# Mutating a minibinder against XerD

XerD is a tyrosine recombinase that helps bacteria separate their chromosomes. The target here is its recombinase domain, from Corynebacterium glutamicum.

The binding site spans several helices, strands and loops, with hydrophobic patches set among mostly acidic charges. A 90-residue minibinder covers it with its first and third helices. All structures and binding effects described here are computed, and none has been measured.

Target sequence: HLPDTLSINEVALLIDAIPHSDIATPVDLRDRALVELLYGTGARISEAIGLAVDDVSEMPEVLRITGKGSKQRIVPFGSMAQQAVREYLVRARPALSKGKSHALFLNQRGGPLSRQSAWAVLKKTVERAGLDKDISPHTLRHSFATHLLEGGADVRVVQELLGHSSVTTTQIYTHITADSLREVWR

Starting binder: SKEEALLAYFKETTRLFQNFVVGIVSQDKKYSEEELREALKKEADKLLADNPERIKRYGISKEEANRLFEIAKAVIQHWLLYMSAMKARQ

Folding the sequences together gives this model.
């Protein structure tokens, strides 16, 4: 099985499809921050929605992500994701907040954004971008991993960033990337 | 603590790479993927040349520093390509 991934240009289309600047609603700014964070860090949806404001409020150069089994990993927190998160925190989150939740990403009632809602955001964004692609809750994370491997990253580095203890998932990405490149160059 | 020193080194390394990426992306010229990879390689080599002094300053091992450096480099290459693609769409 080949995991579903988006190319870098398809991710760019995905992000561009989310309204930005003056016409963005609070939900648009949240959705942009969520998508940018997922792609920029390789986080699982469950990990991203588990972040608190305090995890990001100083816009640290690196972000601590808590995964399965309460294991933590440190990933770089890039300027595109930082900018989207900052804009959300300044222009959007106050409008969504009822003062009751410390969760970074809020639903429209001021509570923590659910995994199901975050997945719905991804599906809606792909549809809005006009991408005729079968996607999964892990598509941006798979794209992140694939793009790092295509960039020449060491397999062990990608495993560390994904929080994998198993080599199997990274081997699938490596296999897909290598086979695809060989076929292109034939 | 040792953990704080590793985190500080990682934060600094990431910041240095991110400054490089922003510098590339804010220029008026378009770079090919090959040019971007070569530019990153040159910047990584430059940062590595300073690494013995940074390792000494933070009091961390060379092995730990090299691991964190490679992680930062891998993610920064990804961001460089992504930010360049976003700029090309403007």
């Amino acid at each position: 099985h080949l995991p579903d991934t988006l190319s870098i240009n398809e991710v760019a289309l995905l992000i561009d499809a989310i309204p930005h600047s003056d016409i963005a609603t609070p939900v648009d700014l949240r959705d942009r921050a969520l998508v940018e964070l997922l792609y920029g860090t390789g986080a699982r949806i469950s990990e991203a929605i588990g972040l608190a404001v305090d995890d990001v409020s100083e816009m640290p150069e690196v972000l601590r992500i808590t995964g399965k089994g309460s294991k933590q990993r440190i990933v770089p927190f890039g300027s595109m994701a930082q900018q989207a998160v900052r804009e959300y925190l300044v222009r959007a989150r106050p409008a969504l907040s009822k003062g009751k939740s410390h969760a970074l990403f809020l639903n429209q009632r001021g509570g923590p954004l659910s995994r199901q809602s975050a997945w719905a955001v991804l599906k809606k964004t792909v549809e809005r971008a006009g991408l005729d692609k079968d996607i999964s809750p892990h598509t941006l994370r798979h794209s992140f991993a694939t793009h790092l491997l295509e960039g020449g990253a060491d397999v062990r580095v990608v495993q560390e960033l994904l929080g994998h203890s198993s080599v199997t998932t990274t081997q699938i990405y490596t296999h897909i990337t290598a086979d695809s490149l060989r076929e292109v160059w034939r | 603590s040792k953990e704080e020193a590793l985190l500080a080194y990682f934060k600094e390394t990431t910041r240095l790479f991110q400054n490089f990426v922003v510098g590339i992306v804010s220029q008026d010229k378009k770079y090919s993927e090959e040019e971007l990879r070569e530019a990153l390689k040159k910047e990584a080599d430059k940062l590595l040349a300073d690494n013995p002094e940074r390792i000494k300053r933070y009091g961390i091992s060379k092995e730990e520093a090299n691991r964190l450096f490679e992680i930062a480099k891998a993610v920064i290459q990804h961001w460089l390509l992504y930010m360049s693609a976003m700029k090309a769409r403007q």

Each step mutates the best design so far.

## Step 1: R37N

What happens when an arginine in binder helix 2 becomes asparagine?

Prediction: R37N is expected to bind better. The arginine only grazes target E150 and G151, and the asparagine makes no lasting contact. Elsewhere, binder E3 gains a salt bridge to target R64, though the local contacts don't explain why. R37N is kept.

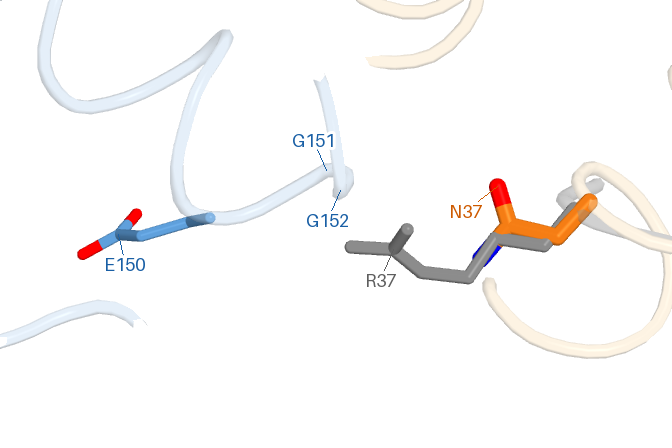
R37N near target E150 and G151, with the old side chain gray, the new one orange and target residues blue. These views use one predicted model apiece and draw its polar contacts as dashes; the discussion ignores those that don't recur across predictions.

## Step 2: Y82W

How does a larger aromatic ring fare in helix 3?

Prediction: Y82W is modelled to bind far worse. The tyrosine rests against target I8, V11, E36, Y39 and M80 and hydrogen-bonds to E36. Tryptophan reaches target I15 and G40 but loses I8, V11, M80 and the hydrogen bond, suggesting that this spot suits tyrosine's shape and hydroxyl. The tyrosine stays.

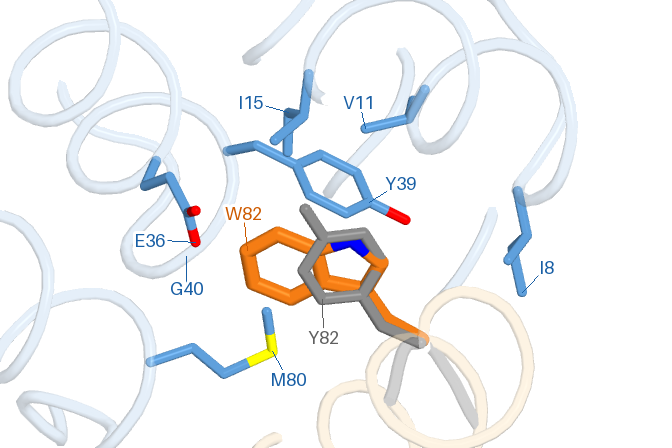
Y82W among target I8, V11, E36, Y39 and M80.

## Step 3: F10L, R15W, R67Y

What if a phenylalanine shrinks and two arginines turn aromatic?

Prediction: Computed binding is far worse with F10L, R15W and R67Y. In helix 1, L10 keeps target V62 but loses I74 and P76, while binder W15 only brushes target E61. In helix 3, Y67 trades a salt bridge with target E160 for contact with I172 and V184. Lost packing and lost charge pairing may both matter, and the set is dropped.

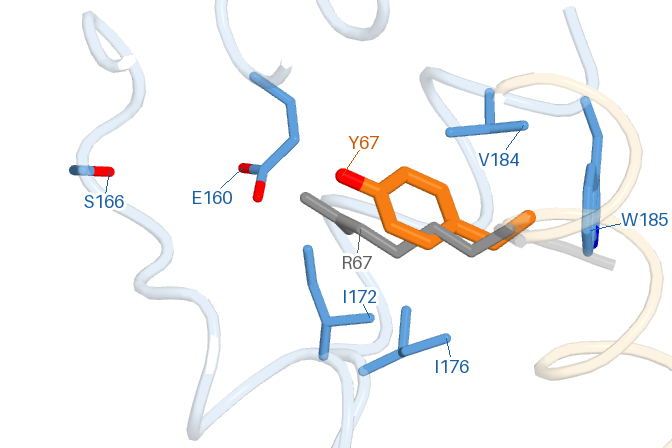
R67Y with target E160, I172 and V184.

## Step 4: L7D

What does an acid in helix 1 do beside the target's strands?

Prediction: L7D is expected to bind far worse. The leucine lightly touches target V62, R64 and I74, whereas aspartate forms a salt bridge with R64. The contacts alone don't explain the loss, though aspartate's poor fit in helices could contribute. The leucine is retained.

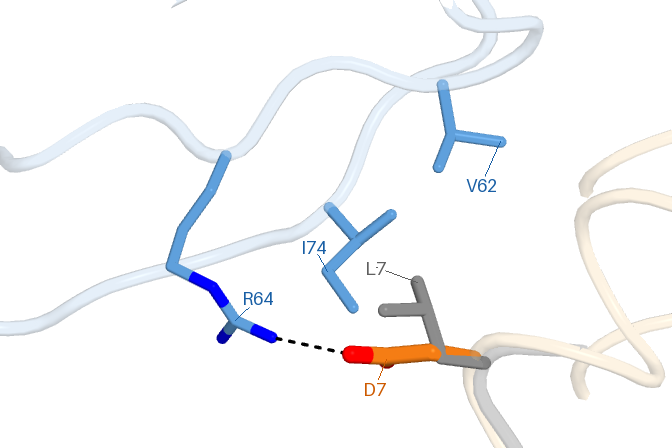
L7D beside target V62, R64 and I74.

## Step 5: L7M, T14N, M83D

What comes of changing both contact helices at once?

Prediction: Together, L7M, T14N and M83D give far worse modelled binding. Beforehand, binder L7 is peripheral, T14 lies against target E61 and P76, and binder M83 meets target M80. An acid facing that methionine may be costly, but the variant has no reliable placement from which to read new contacts. It is discarded.

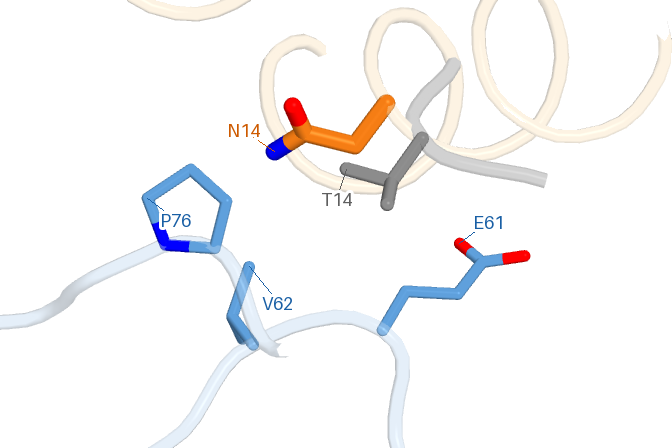
T14N with target E61, V62 and P76.

## Step 6: E3L, T14S, A74L, M86V

How do two added leucines combine with two shortened side chains?

Prediction: The E3L, T14S, A74L and M86V variant is computed to bind far worse. Its position on the target is uncertain. E3L removes the charge that pairs with target R64, and M86V shortens a side chain that reaches target A12, I15 and M80. No single cause can be isolated, and none of the four is kept.

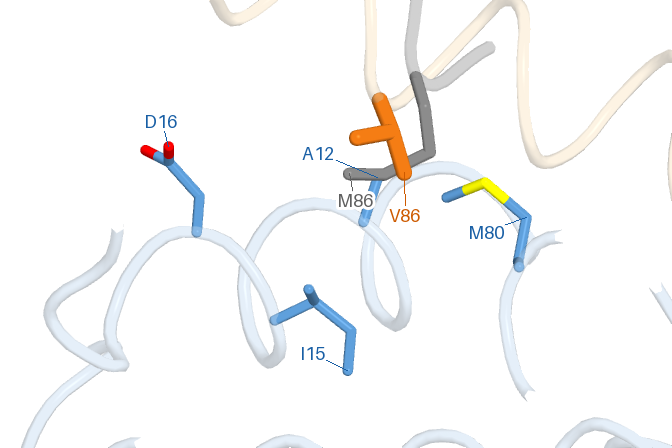
M86V with target A12, I15 and M80.

## Step 7: F10A, I24Y, M86K

What if helix 1 loses one ring and gains another, while helix 3 gains a lysine?

Prediction: Far worse binding is predicted for F10A, I24Y and M86K. Binder F10 and M86 normally cover hydrophobic target patches, while I24 has no stable target contact, so its replacement might disturb the binder's own fold. Without a dependable complex, the cause stays open. The set is rejected.

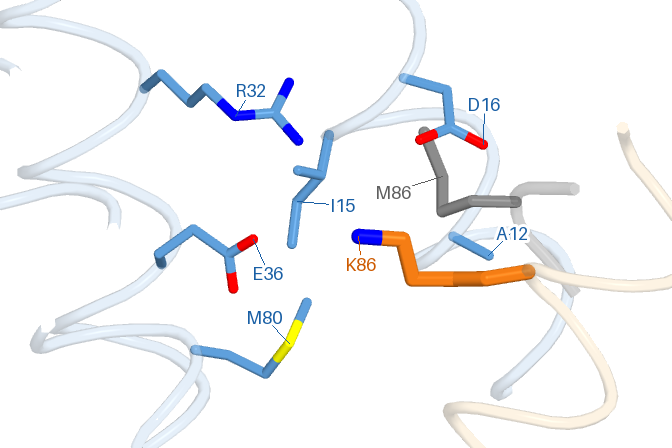
M86K near target I15, D16, E36 and M80.

## Step 8: E3M, A74I, V75R, Q77K

What follows from removing an acid and adding bulk and positive charge to helix 3?

Prediction: With E3M, A74I, V75R and Q77K, expected binding is far worse. Binder V75 sits on target P76 and L161, probably an awkward home for arginine. Binder E3's salt bridge and Q77's hydrogen bond to the target G151 backbone are also at stake. No convincing arrangement emerges, and the mutations are dropped.

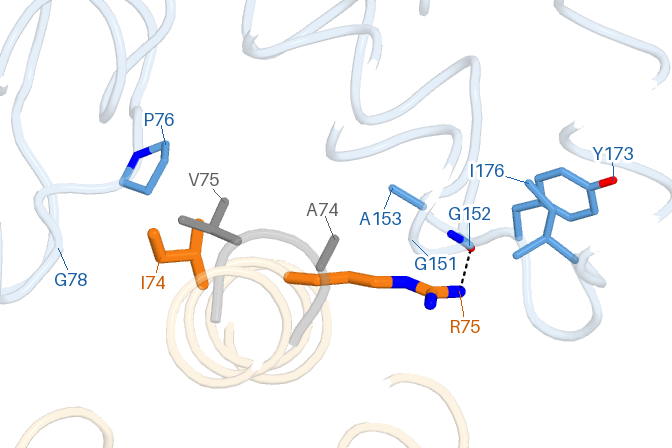
V75R and A74I near target P76, G151 and A153.

## Step 9: E3F, L7A, A74E

What if helix 1 loses an acid and a leucine, and helix 3 gains an acid?

Prediction: E3F, L7A and A74E are modelled to bind far worse as a set. Binder A74 skims target L148, A153 and V157, nonpolar surroundings that may disfavor glutamate, and E3F removes target R64's partner. The new geometry is too uncertain to check either idea. The best design so far still carries only R37N.

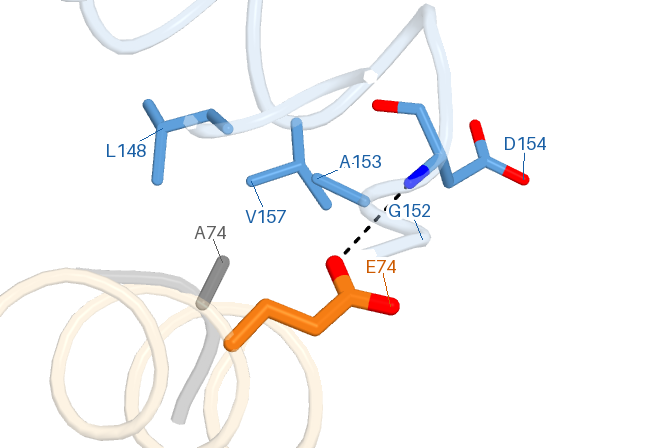
A74E near target L148, A153 and V157.

## Step 10: F10A, K11Q, I71Q, M86R

How does the binder respond to an alanine, two glutamines and an arginine?

Prediction: F10A, K11Q, I71Q and M86R together give better computed binding. Binder R86 preserves methionine's contacts with target A12, I15 and M80 and adds a salt bridge to E36, despite the target's positive R32 nearby. Binder Q71 likewise keeps target V157 and L161 while hydrogen-bonding to E160. Both seem to pack with their stems and bond with their tips.

Binder A10 gives up most of the ring's packing, Q11 loses target E61, and binder E3 loses its salt bridge, but binder L7, A74 and V75 gain contacts. F10A also appears in step 7, so it is tolerated in at least some company. All four mutations are kept.

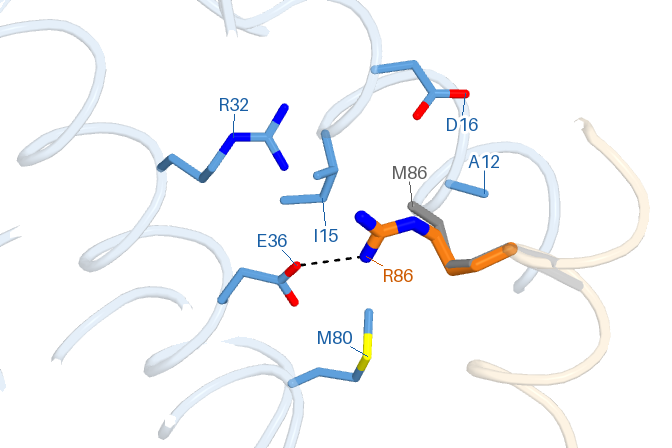
M86R among target A12, I15, R32, E36 and M80.

## Step 11: L7E

What does a longer acid do at binder position 7?

Prediction: L7E is expected to bind about the same. It exchanges packing against target V62 and I74 for a salt bridge with R64, apparently an even trade. Glutamate suits helices better than step 4's aspartate, but the surrounding design has changed too. The mutation is not adopted here.

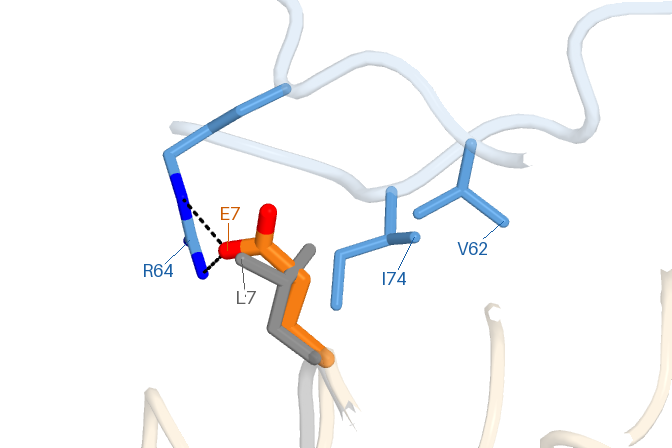
L7E beside target V62, R64 and I74.

## Step 12: T14I, A85L, R89K

What about two more hydrophobic side chains and a swap of positive residues?

Prediction: Modelled binding is far worse after T14I, A85L and R89K. Binder I14 adds target V62, and binder L85 settles against target I8 and N9. However, K89 loses the arginine's salt bridge to target D16 and its packing with A12 and L13, and binder W79 loses its hydrogen bond to target G40. These losses may outweigh the added packing. The set is dropped.

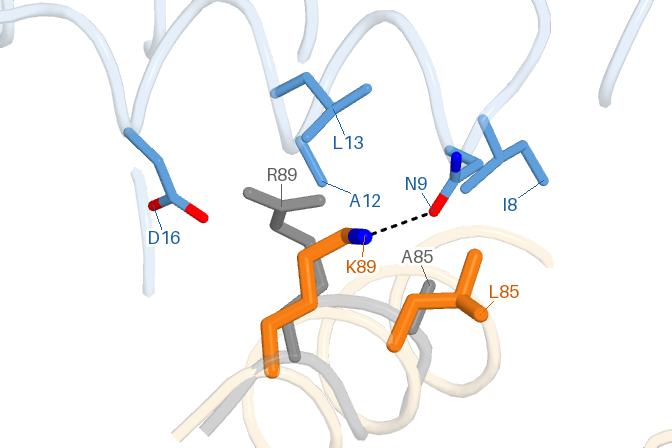
R89K and A85L with target I8, N9, A12, L13 and D16.

## Step 13: Q18N, S32T, H78I

What happens when two conservative swaps accompany the removal of a histidine?

Prediction: Q18N, S32T and H78I leave computed binding essentially unchanged. Binder I78 keeps target Y39, H147 and L148 but loses F144 and the hydrogen bond to Y39. Binder N18 hydrogen-bonds to target E61 instead of S79, and binder loop position 32 has no lasting contact either way. The best design so far stands.

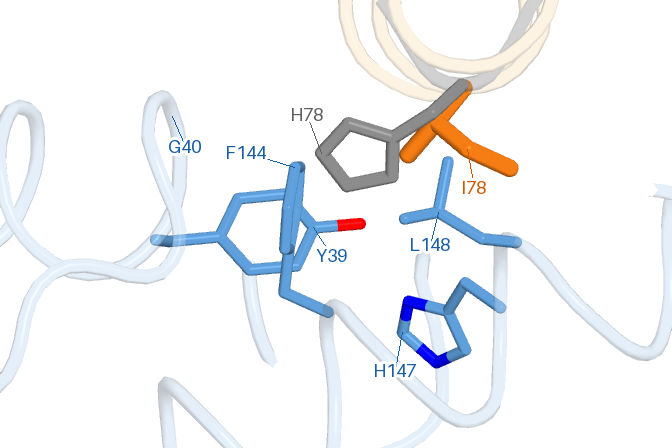
H78I with target Y39, F144, H147 and L148.

## Step 14: L6Q, L7V, H78E, L81I

What if that histidine becomes glutamate while three leucines change?

Prediction: The L6Q, L7V, H78E and L81I variant is predicted to bind far worse. Binder H78 lies among target Y39, F144, H147 and L148, where burying an acid is probably expensive. The leucines' contacts with target I8, V62 and I74 may suffer too, but the variant cannot be placed reliably. It is discarded.

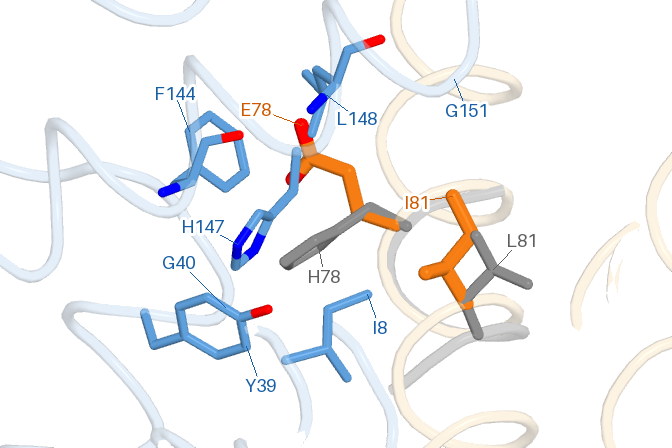
H78E and L81I, overlaid on the earlier design's pose, near target I8, Y39, F144 and L148.

## Step 15: L7E, H78I, W79Y

How do two familiar mutations combine with a new tyrosine?

Prediction: With L7E, H78I and W79Y, the design is expected to bind better. Binder W79 hydrogen-bonds to the backbone of target G40, whereas Y79 bonds to the backbones of G40, P76 and G78, giving up contact with F77. Binder E7 again pairs with target R64, and binder I78 keeps histidine's packing without its hydrogen bond.

Since L7E and H78I appear earlier in neutral variants, W79Y is a plausible contributor, though it is never tested alone. All three are kept.

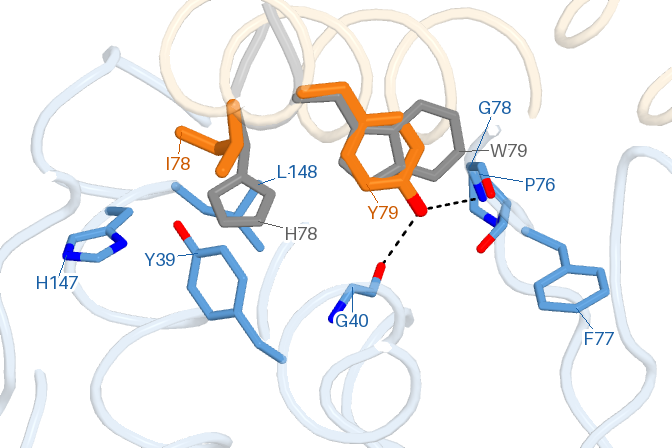
W79Y and H78I with target Y39, G40, P76, G78 and L148.

## The resulting design

The best design overall comes from step 15 and carries L7E, F10A, K11Q, R37N, I71Q, H78I, W79Y and M86R. It is predicted to bind far better than the start, with a confidently modelled interface.

Final binder: SKEEALEAYAQETTRLFQNFVVGIVSQDKKYSEEELNEALKKEADKLLADNPERIKRYGISKEEANRLFEQAKAVIQIYLLYMSARKARQ

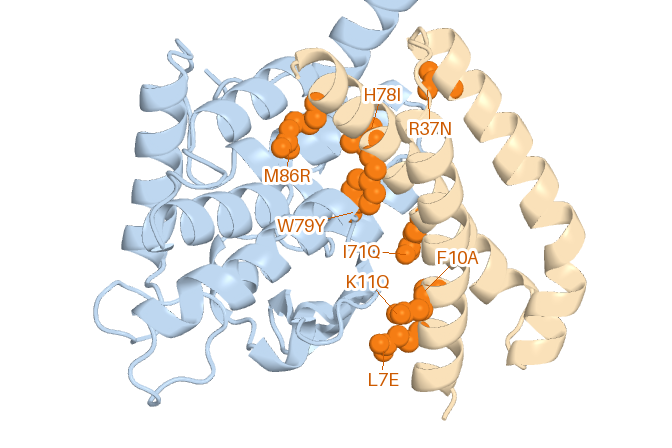
The whole complex, with the target pale blue, the binder pale orange and side chains that differ from the start as orange spheres.

## What this target wants from a binder

The predictions favor an interface carried by binder helix 3. Uncharged side chains such as V75 and I78 cover the hydrophobic surface around target F144. Binder Y79 bonds to target backbone, and binder Y82 supplies both a ring and a hydrogen bond to target E36.

Around them, the favored designs pair long polar or positive side chains with target acids: binder R67 and Q71 with E160, R86 with E36, and R89 with D16. In helix 1, Q11, T14 and R15 gather around target E61, and binder position 7 accepts leucine or glutamate.

The clearest things to avoid are tryptophan at binder position 82 and aspartate at 7, each tested alone. More tentatively, the combined mutations argue against charges at positions 74, 75, 78 and 83, and against giving up the salt bridges of R67 and R89.